# Shaping an antibody interface on a YjbQ family protein

The starting design is an antibody Fv, a pair of heavy and light variable domains, set against a bacterial YjbQ family protein.

Target: MESFTVDTPGRDGMVEITDRVAQAISRSARRGGVAQIFVMHTTAGLCVNENADPDVVHDLLKEFDRLFPWEQPFHRHAEGNTAAHAKAILTGNSIAVPLRRNGRLDLGTWQGIYLCEFDGPRTRTVKVVVLEEANDDKID

Starting design: VH: EVKLEESGGGLVQPGGSMKLSCAASGFKFSNYVIDWVRQSPEKGLEWVAEIDKSNGDIAIHYAESVKGRFTVSRDDSKSSVYLQMNSLRAEDTGIYYCSGDNYDYWGQGTLVTVSA VL: QVVLTQSPGIMSASPGEKVTITCSASSSAGAVYWFQQKPGTSPKLWIYSTSKLASGVPARFRGSGSGTSYSLTISRMEAEDAATYYCQQKLLDTYTFGGGTKLEIK

The two are predicted to dock like this:
């Protein structure tokens, strides 16, 4: 199991972590399988999304704010960050990414892995577990 | 027993073409990774290209030095992978190996000599 | 692309000596693979994922490192260990080998 940290720059943000995940799995994965990725927090999430156009990130953060305004009259949570918890639940705290037979992340050309910060700036912990496939293609 | 065998090497003039074959036996060709690696006295080992088949999906990658000139293809029914080499240069001279299953298996190599 | 620089290029060791071969990367490599090759034969995978020994590799071999600095160590040199050793990185879609280290027996 691999672990790393991400420093997030503001209250809301999406930080691409694809290369960090690739480095983490290279230390344990040689073959096909699944990379299970988990963020260790209740106000941050994970997703796979387009990494080619930064306007996608900008637009998505605005959509999240439209769905979950920071303040609502029914919020009772003492820390005042209920919107961050809601956004984190919506994106989820784990994703599974397939590994190719050569052990590399099986992502489409424009896909990146993002840590989604909803209550930053903070240091966030990401864990990666590799579940390898059995290699039974050999004929004896 | 898993075996890989390269064939198709020989002498060719600069600008010429050549097709190498890598024939596999002893394992299923349902999902696989095959790498082409070449070797010369001047450069040692040099990765050339990789083809992987993962859940029916094919991905092929090339070293920058061969992009646009070399093409990998396959015939899964013959358990074979091919390296088509076009616009050959003197620096392409070397022994060409195919290697399988993330370098667990290696062929004996086939010599390619590019010389005027 | 990541450039791998091996050191030394050639070395000799007596039986029983500790041997260390280094592989330096121009940027973080994540992990490296090591290959052994004897004259007239194909390369063999020797160490994978930086520190894991391939099948049949003697326990006197050890791989280590992280980031930009990696090494292969033989705790006690044996005559059969004389060979050329190559490191390789496989991060991203461009794979590169080091230039090799020729290890000779004294």
């Amino acid at each position: 199991m691999e672990s790393f940290t991400v420093d997030t720059p503001g209250r809301d943000g999406m930080v691409e972590i694809t290369d960090r995940v690739a480095q983490a799995i290279s230390r344990s994965a040689r073959r096909g399988g699944v990379a299970q990725i988990f963020v260790m927090h209740t106000t941050a999430g994970l997703c796979v999304n387009e990494n080619a156009d930064p306007d996608v990130v900008h637009d998505l953060l605005k959509e999240f704010d439209r769905l979950f305004p920071w303040e609502q009259p029914f919020h009772r949570h003492a820390e005042g960050n209920t919107a961050a918890h809601a956004k984190a639940i919506l994106t989820g705290n784990s994703i599974a990414v397939p590994l190719r037979r050569n052990g590399r992340l099986d992502l489409g050309t424009w896909q990146g892995i993002y840590l989604c910060e909803f209550d930053g700036p903070r240091t966030r912990t990401v864990k990666v577990v590799v579940l390898e496939e059995a290699n039974d293609d050999k004929i004896d | 027993e898993v075996k890989l065998e390269e064939s198709g090497g020989g002498l060719v003039q600069p600008g010429g073409s050549m097709k190498l074959s890598c024939a596999a036996s002893g394992f299923k060709f349902s999902n696989y990774v095959i790498d082409w690696v070449r070797q010369s006295p001047e450069k040692g080992l040099e990765w050339v290209a990789e083809i992987d088949k993962s859940n029916g999906d094919i991905a092929i990658h090339y070293a920058e030095s061969v992009k646009g000139r070399f093409t990998v293809s396959r015939d899964d029914s013959k358990s074979s992978v091919y390296l088509q080499m076009n616009s050959l240069r003197a620096e392409d001279t070397g022994i060409y190996y195919c290697s399988g299953d993330n370098y667990d298996y290696w062929g004996q190599g086939t010599l390619v000599t590019v010389s005027a | 692309q990541v450039v791998l620089t091996q050191s030394p290029g050639i070395m000799s060791a007596s039986p029983g000596e500790k041997v260390t071969i280094t592989c330096s990367a121009s940027s973080s490599a994540g992990a490296v693979y090591w290959f052994q090759q004897k004259p007239g034969t194909s390369p063999k995978l020797w160490i994978y994922s930086t520190s894991k020994l391939a099948s049949g590799v003697p326990a006197r071999f050890r791989g280590s490192g992280s980031g930009t600095s990696y090494s292969l160590t033989i705790s006690r040199m044996e005559a059969e260990d004389a060979a050329t050793y190559y490191c390789q990185q496989k991060l991203l879609d461009t794979y590169t080998f080091g230039g090799g280290t020729k290890l000779e027996i004294k």

Residues are numbered sequentially along each chain, not by an antibody convention. Every structure here is a prediction, and every outcome is computed from those structures rather than measured.

The heavy chain faces two arginine-rich target loops. Its CDR-H2 pairs Asp52 and Asp57 with target Arg100, while CDR-H3 brings acidic side chains to target Arg30 and Arg31. CDR-H1 runs along the target's tail at Asp137 and Ile139. The light chain rests on a target helix at Ala22, Gln23 and Ser26, and also reaches target Arg30 and Arg104. This design is the current lead until a mutant displaces it.

## 1. What happens with heavy Ser54→His and light Asp93→Thr?

Computed binding goes down, and neither change is kept. In CDR-H2, histidine still rests against target Arg100 but lacks serine's hydrogen bond to the target Arg101 backbone. Light position 93, in CDR-L3, only grazes target Arg104 either way. The bulkier ring may suit the loop poorly, though the paired changes cannot be judged separately.

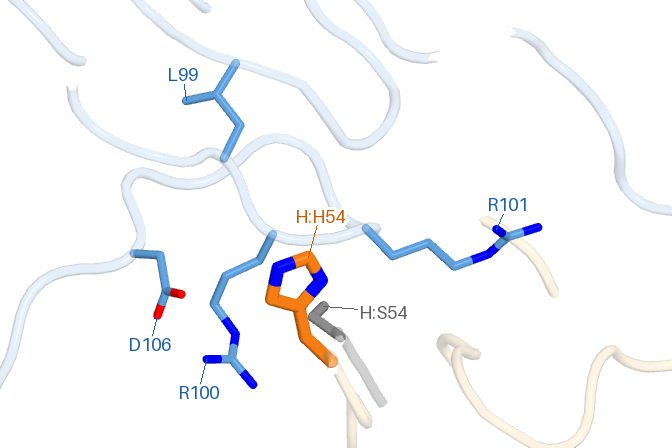
Heavy Ser54→His near target Arg100 and Arg101, with the old side chain gray, the new one orange and target residues blue. Throughout, dashed lines are the polar contacts of just the one model drawn; the discussion ignores those that don't recur across predictions.

## 2. How does heavy Asp52→Pro fare?

The modelled interface deteriorates sharply, so the mutant is dropped. This CDR-H2 aspartate lies against target Arg100 and forms a salt bridge with it. With proline, the binder cannot be placed reliably, leaving no contacts to compare. Proline restricts the backbone and has no amide hydrogen, so it may distort the loop.

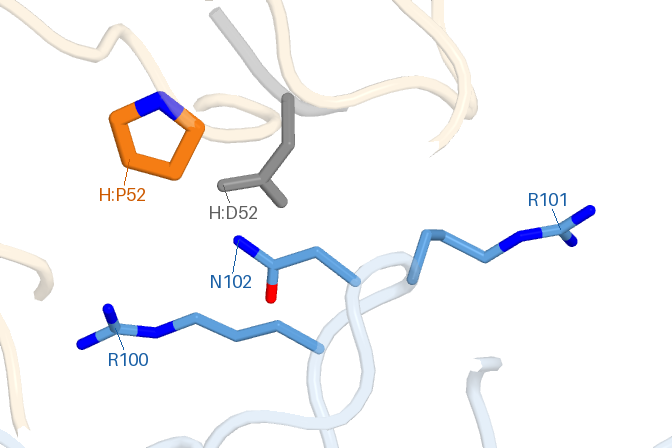
Heavy Asp52→Pro beside target Arg100, Arg101 and Asn102.

## 3. What does heavy Tyr32→Phe do?

Computed binding stays about level, and tyrosine remains. Either ring at this CDR-H1 position only brushes target Arg101, suggesting that the hydroxyl contributes little. A new salt bridge from heavy Asp101 to that arginine brings no clear benefit.

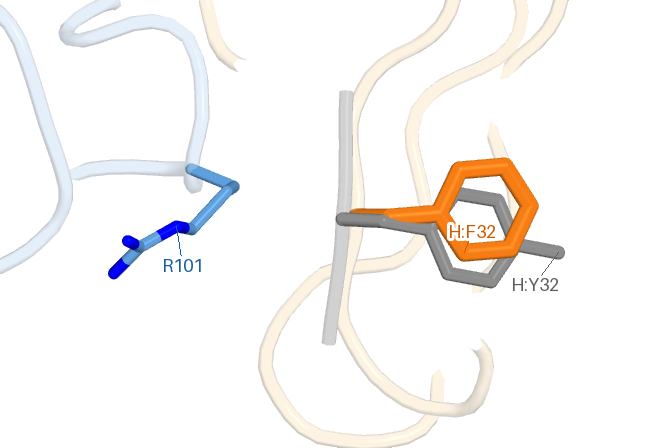
Heavy Tyr32→Phe next to target Arg101.

## 4. What follows from light Leu92→Tyr?

The modelled interface improves, making this mutant the current lead. Leucine in CDR-L3 offers only a backbone hydrogen bond to target Arg104. Tyrosine keeps that bond and also reaches target Asp19, lying against it and hydrogen-bonding to it. The broad ring plausibly covers helix surface that leucine leaves unused.

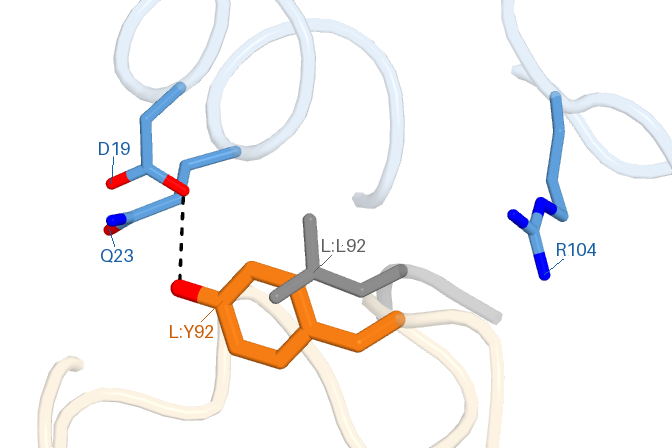
Light Leu92→Tyr with target Asp19, Gln23 and Arg104.

## 5. How does the interface respond to heavy Val33→Ser?

Computed binding falls, so valine stays. From CDR-H1 it nestles against target Arg101 and Asn102, whereas the smaller serine reaches only the asparagine. Heavy Asn102 also loses its hydrogen bond to the target Arg101 backbone. Valine's branched, nonpolar side chain probably helps seat this loop.

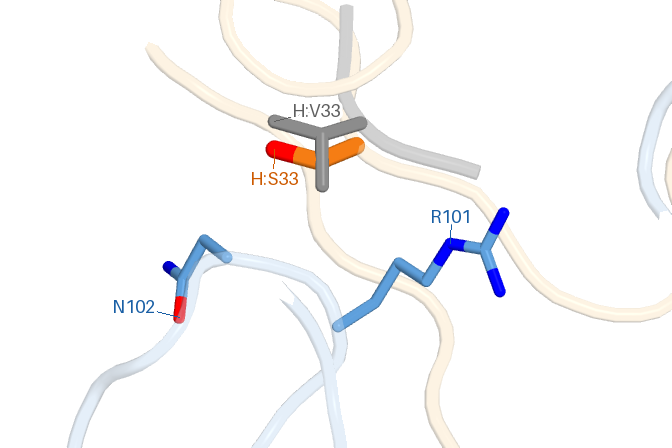
Heavy Val33→Ser beside target Arg101 and Asn102.

## 6. What comes of heavy Asp52→Glu?

The modelled interface is about as good as before, and the change is set aside. Glutamate preserves the salt bridge to target Arg100 and the packing against Arg100 and Asn102. It gives up the backbone-mediated hydrogen bonds that position 52 makes with both in the current lead, apparently at little cost.

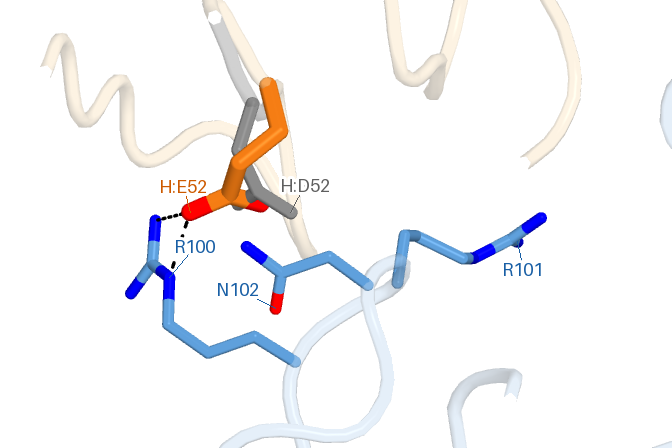
Heavy Asp52→Glu facing target Arg100, Arg101 and Asn102.

## 7. And what about heavy Asp52→Val?

Computed binding hardly moves, and aspartate stays. Valine settles against target Arg101 and Asn102, while the salt bridges from heavy positions 52 and 57 to target Arg100 both disappear. New packing may compensate. Charge is evidently optional here, which supports a backbone explanation for the proline result.

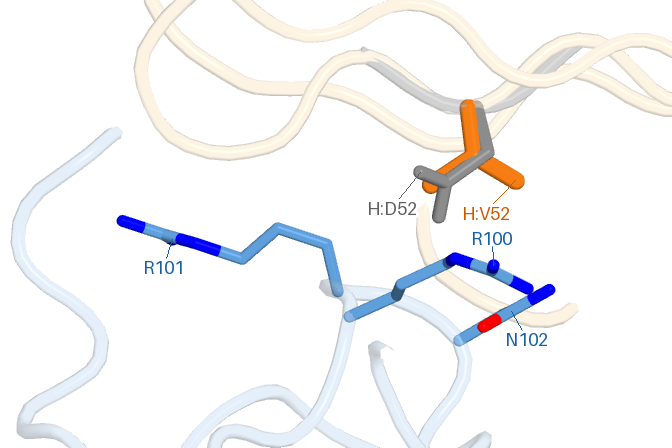
Heavy Asp52→Val alongside target Arg100, Arg101 and Asn102.

## 8. Where does light Ser49→Asn leave the design?

Computed binding goes up, and Asn49 joins Tyr92 in the current lead. Both serine and asparagine lie against target Arg27 from CDR-L2, but asparagine adds a hydrogen bond to the target Ala29 backbone. Its longer side chain seems to bring a donor within reach just past the helix end. The gain comes despite a lost salt bridge between light Asp93 and target Arg104.

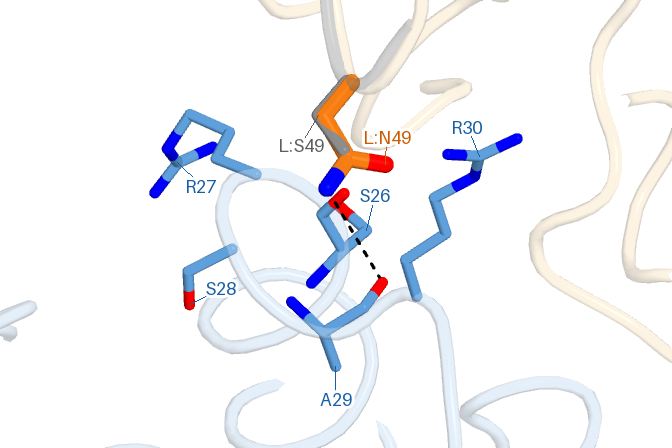
Light Ser49→Asn along the target stretch from Ser26 to Arg30.

## 9. What happens with heavy Val33→Trp and light Tyr48→Asn?

The modelled interface deteriorates greatly, and both changes are discarded. Tryptophan still meets target Arg101 and Asn102, but the light framework asparagine gives up tyrosine's contact with target Arg30. The binder shifts, and heavy Asp52 loses hydrogen bonds to target Arg100 and Asn102. Crowding at one site, lost packing at the other, or both could be responsible.

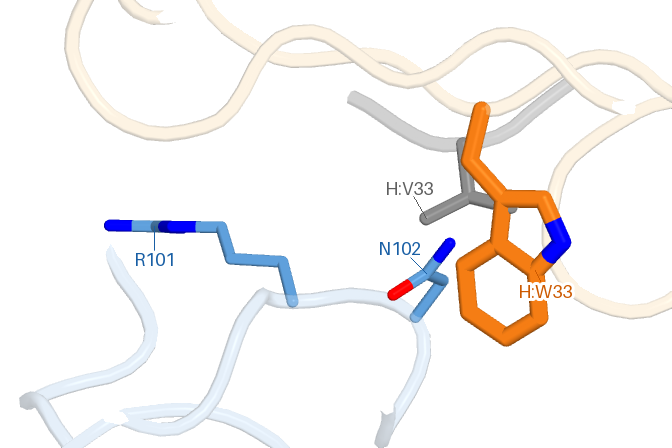
Heavy Val33→Trp beside target Arg101 and Asn102.

## 10. How does heavy Ser54→Gln fare?

Computed binding drops, so serine is retained. Glutamine keeps the hydrogen bond to the target Arg101 backbone but no longer rests on Arg100, and heavy Asp52 loses touch with target Asn102. Histidine kept the packing and lost the bond. Serine may be small enough to manage both at once.

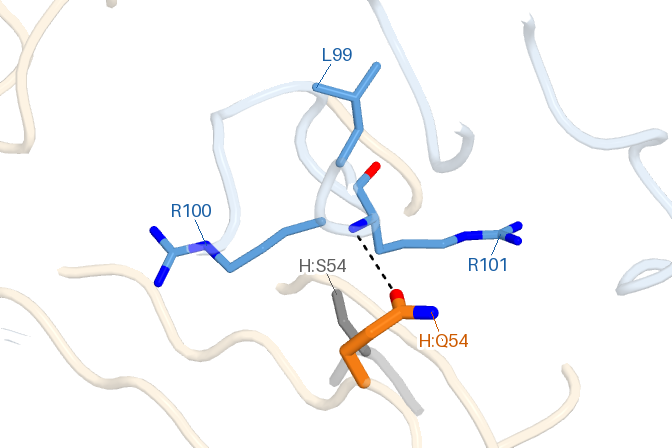
Heavy Ser54→Gln near target Leu99, Arg100 and Arg101.

## 11. What does heavy Asn102→Tyr do?

Computed binding goes down steeply, and the mutant is dropped. This CDR-H3 asparagine links two target loops by hydrogen-bonding to the backbones of Arg30 and Arg101. Tyrosine keeps only the bond from its own backbone to Arg30, and presses against target Arg30 and Asn102. Heavy Asp52 and light Tyr92 lose bonds too, suggesting that the ring's bulk disturbs the wider fit.

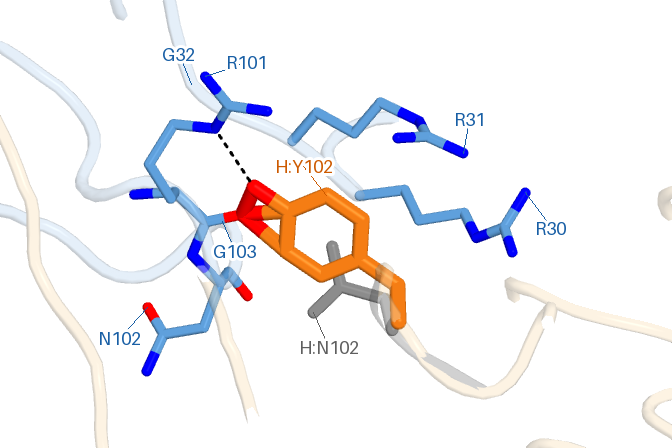
Heavy Asn102→Tyr with target Arg30, Arg31, Arg101 and Asn102.

## 12. What follows from light Asn49→Asp?

The modelled interface deteriorates, so asparagine stays. Aspartate has nearly the same shape and still lies against target Arg27, but the bond to the target Ala29 backbone vanishes. A carboxylate cannot donate a hydrogen bond as an amide can. That likely matters more than placing negative charge near arginines, although CDR-H2 contacts also rearrange.

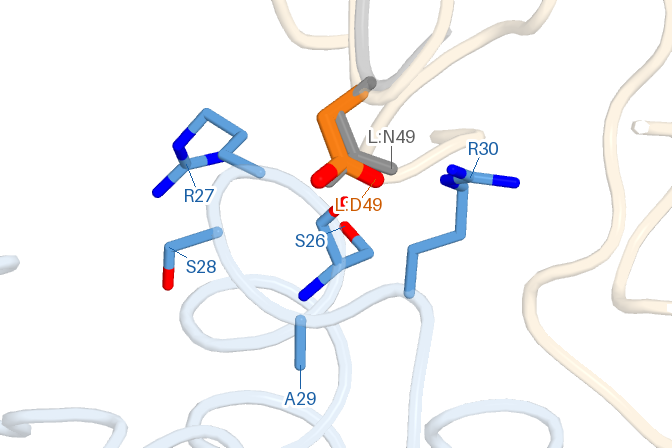
Light Asn49→Asp near target Arg27, Ala29 and Arg30.

## 13. What comes of heavy Tyr105→Glu?

Computed binding is essentially unchanged, and the current lead stands. The CDR-H3 tyrosine touches and hydrogen-bonds to target Lys138, while glutamate finds no lasting partner despite its complementary charge. This contact with the target's tail appears dispensable.

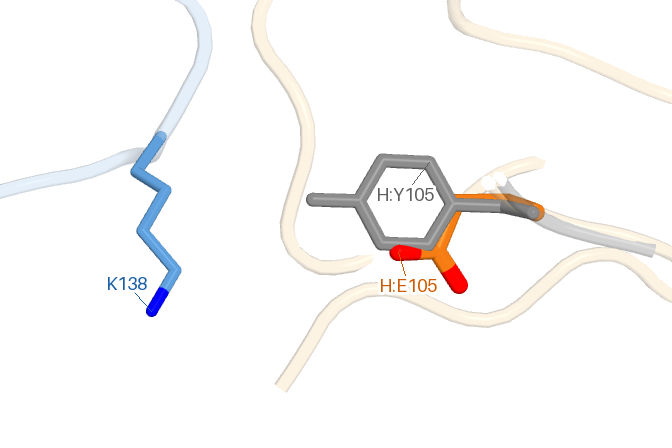
Heavy Tyr105→Glu with target Lys138.

## 14. What happens with heavy Asp52→Glu and light Thr94→Pro?

The modelled interface improves, and both changes enter the current lead. Glutamate again holds the salt bridge to target Arg100, while neither threonine nor proline makes steady target contact from CDR-L3. Nearby, light Asp93 regains its salt bridge to target Arg104, and light Tyr92 trades its backbone bond to Arg104 for a hydrogen bond to target Gln23.

Glutamate alone made little difference in an earlier lead, so proline may help by shaping CDR-L3. It is never tested alone, however, and the credit belongs to the pair.

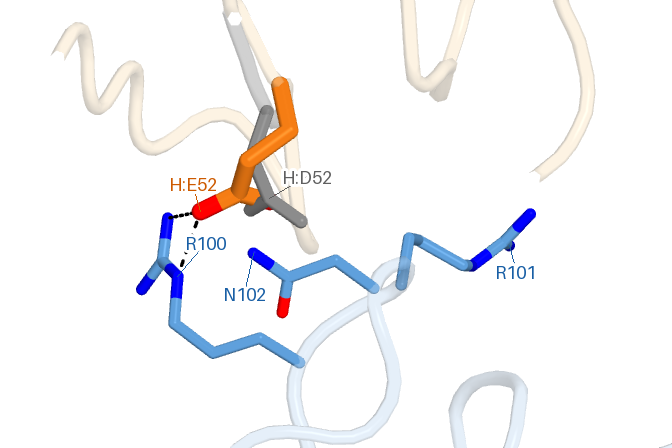
Heavy Asp52→Glu beside target Arg100, Arg101 and Asn102.

## 15. How does the interface respond to heavy Asn102→Thr?

Computed binding holds roughly steady, and asparagine remains. Threonine still lies against target Arg30 and bonds to it through its own backbone, but lacks asparagine's bonds to the target Arg30 and Arg101 backbones. Since tyrosine loses those same bonds, its much poorer result probably reflects size.

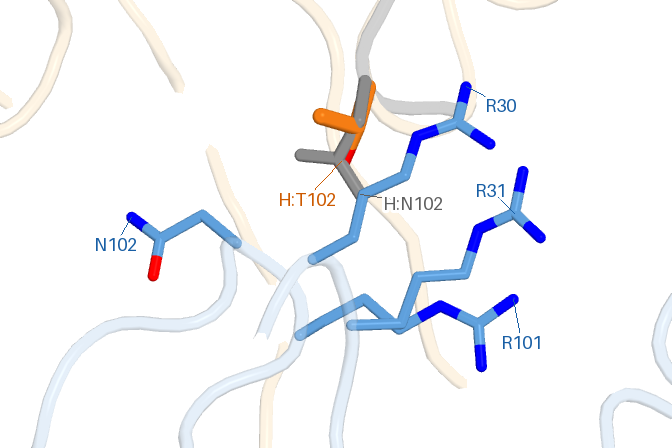
Heavy Asn102→Thr among target Arg30, Arg31, Arg101 and Asn102.

## 16. Where does light Tyr92→Trp leave the design?

The modelled interface shows no clear change, so tyrosine is kept. Tryptophan covers target Asp19 and Gln23 without tyrosine's hydrogen bonds to them. Aromatic coverage may be what both offer over leucine, or tryptophan's larger surface may offset the missing bonds.

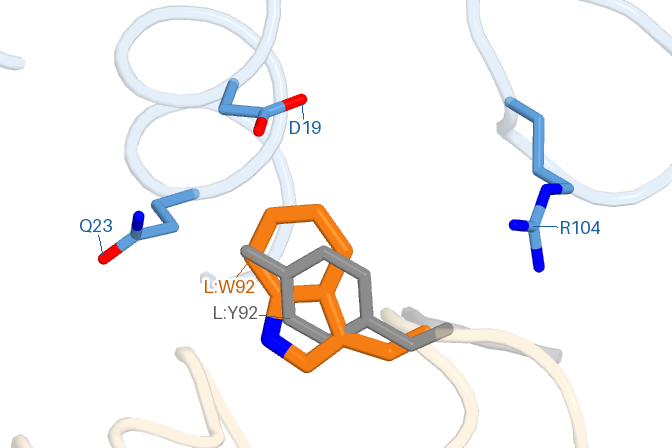
Light Tyr92→Trp with target Asp19, Gln23 and Arg104.

## 17. What happens with light Leu91→Asp and light Tyr95→Leu?

Computed binding declines, and neither CDR-L3 change is adopted. Leu91 rests on target Ala22 and Gln23 and makes a backbone bond to Arg104, whereas aspartate merely skims target Ser26 and Arg104. Leucine at 95 likewise loses most of tyrosine's contact with Arg104. Reduced packing is the likely cause, but the two contributions cannot be separated.

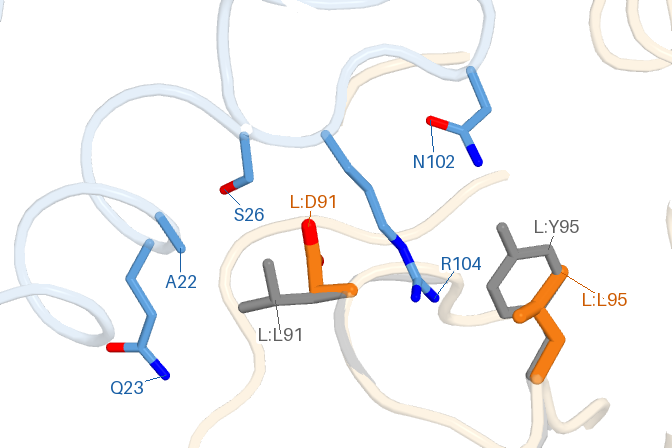
Light Leu91→Asp and Tyr95→Leu near target Ala22, Gln23, Ser26 and Arg104.

## The resulting design and what the target wants

The best design is mutant 14, carrying heavy Asp52→Glu with light Ser49→Asn, Leu92→Tyr and Thr94→Pro. Its computed binding is far above the starting design's, and its interface is predicted with confidence.

Final design: VH: EVKLEESGGGLVQPGGSMKLSCAASGFKFSNYVIDWVRQSPEKGLEWVAEIEKSNGDIAIHYAESVKGRFTVSRDDSKSSVYLQMNSLRAEDTGIYYCSGDNYDYWGQGTLVTVSA VL: QVVLTQSPGIMSASPGEKVTITCSASSSAGAVYWFQQKPGTSPKLWIYNTSKLASGVPARFRGSGSGTSYSLTISRMEAEDAATYYCQQKLYDPYTFGGGTKLEIK

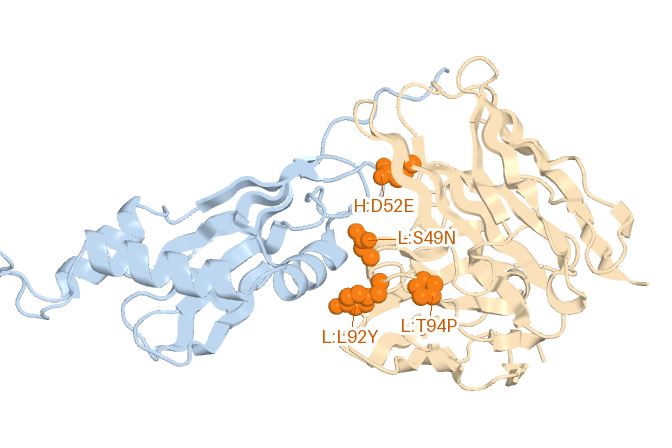
The whole final complex, with the target pale blue, the binder pale orange and side chains that differ from the start as orange spheres.

Along the target helix, the predictions favor an aromatic residue at light 92 over Asp19 and Gln23, and a hydrogen-bond donor such as asparagine at light 49 for the Ala29 backbone. They also favor keeping light Leu91 and Tyr95, judged together, and pairing light Pro94 with heavy Glu52.

Against the target loops, they favor compact side chains: valine at heavy 33, serine at heavy 54, and asparagine or threonine at heavy 102. Heavy 52 accepts aspartate, glutamate or valine, while heavy 32 and 105 tolerate the substitutions tried. Heavy Asp101 and Asp104 keep their salt bridges in the Arg30 and Arg31 loop, though neither is tested directly.

The predictions argue most strongly against proline at heavy 52, a large ring at heavy 102, and heavy Trp33 combined with light Asn48. They also discourage serine at heavy 33, glutamine at heavy 54 and aspartate at light 49. Although this surface is rich in arginine, no mutant that introduces a new negative charge raises computed binding; close packing and well-placed hydrogen bonds appear to matter more.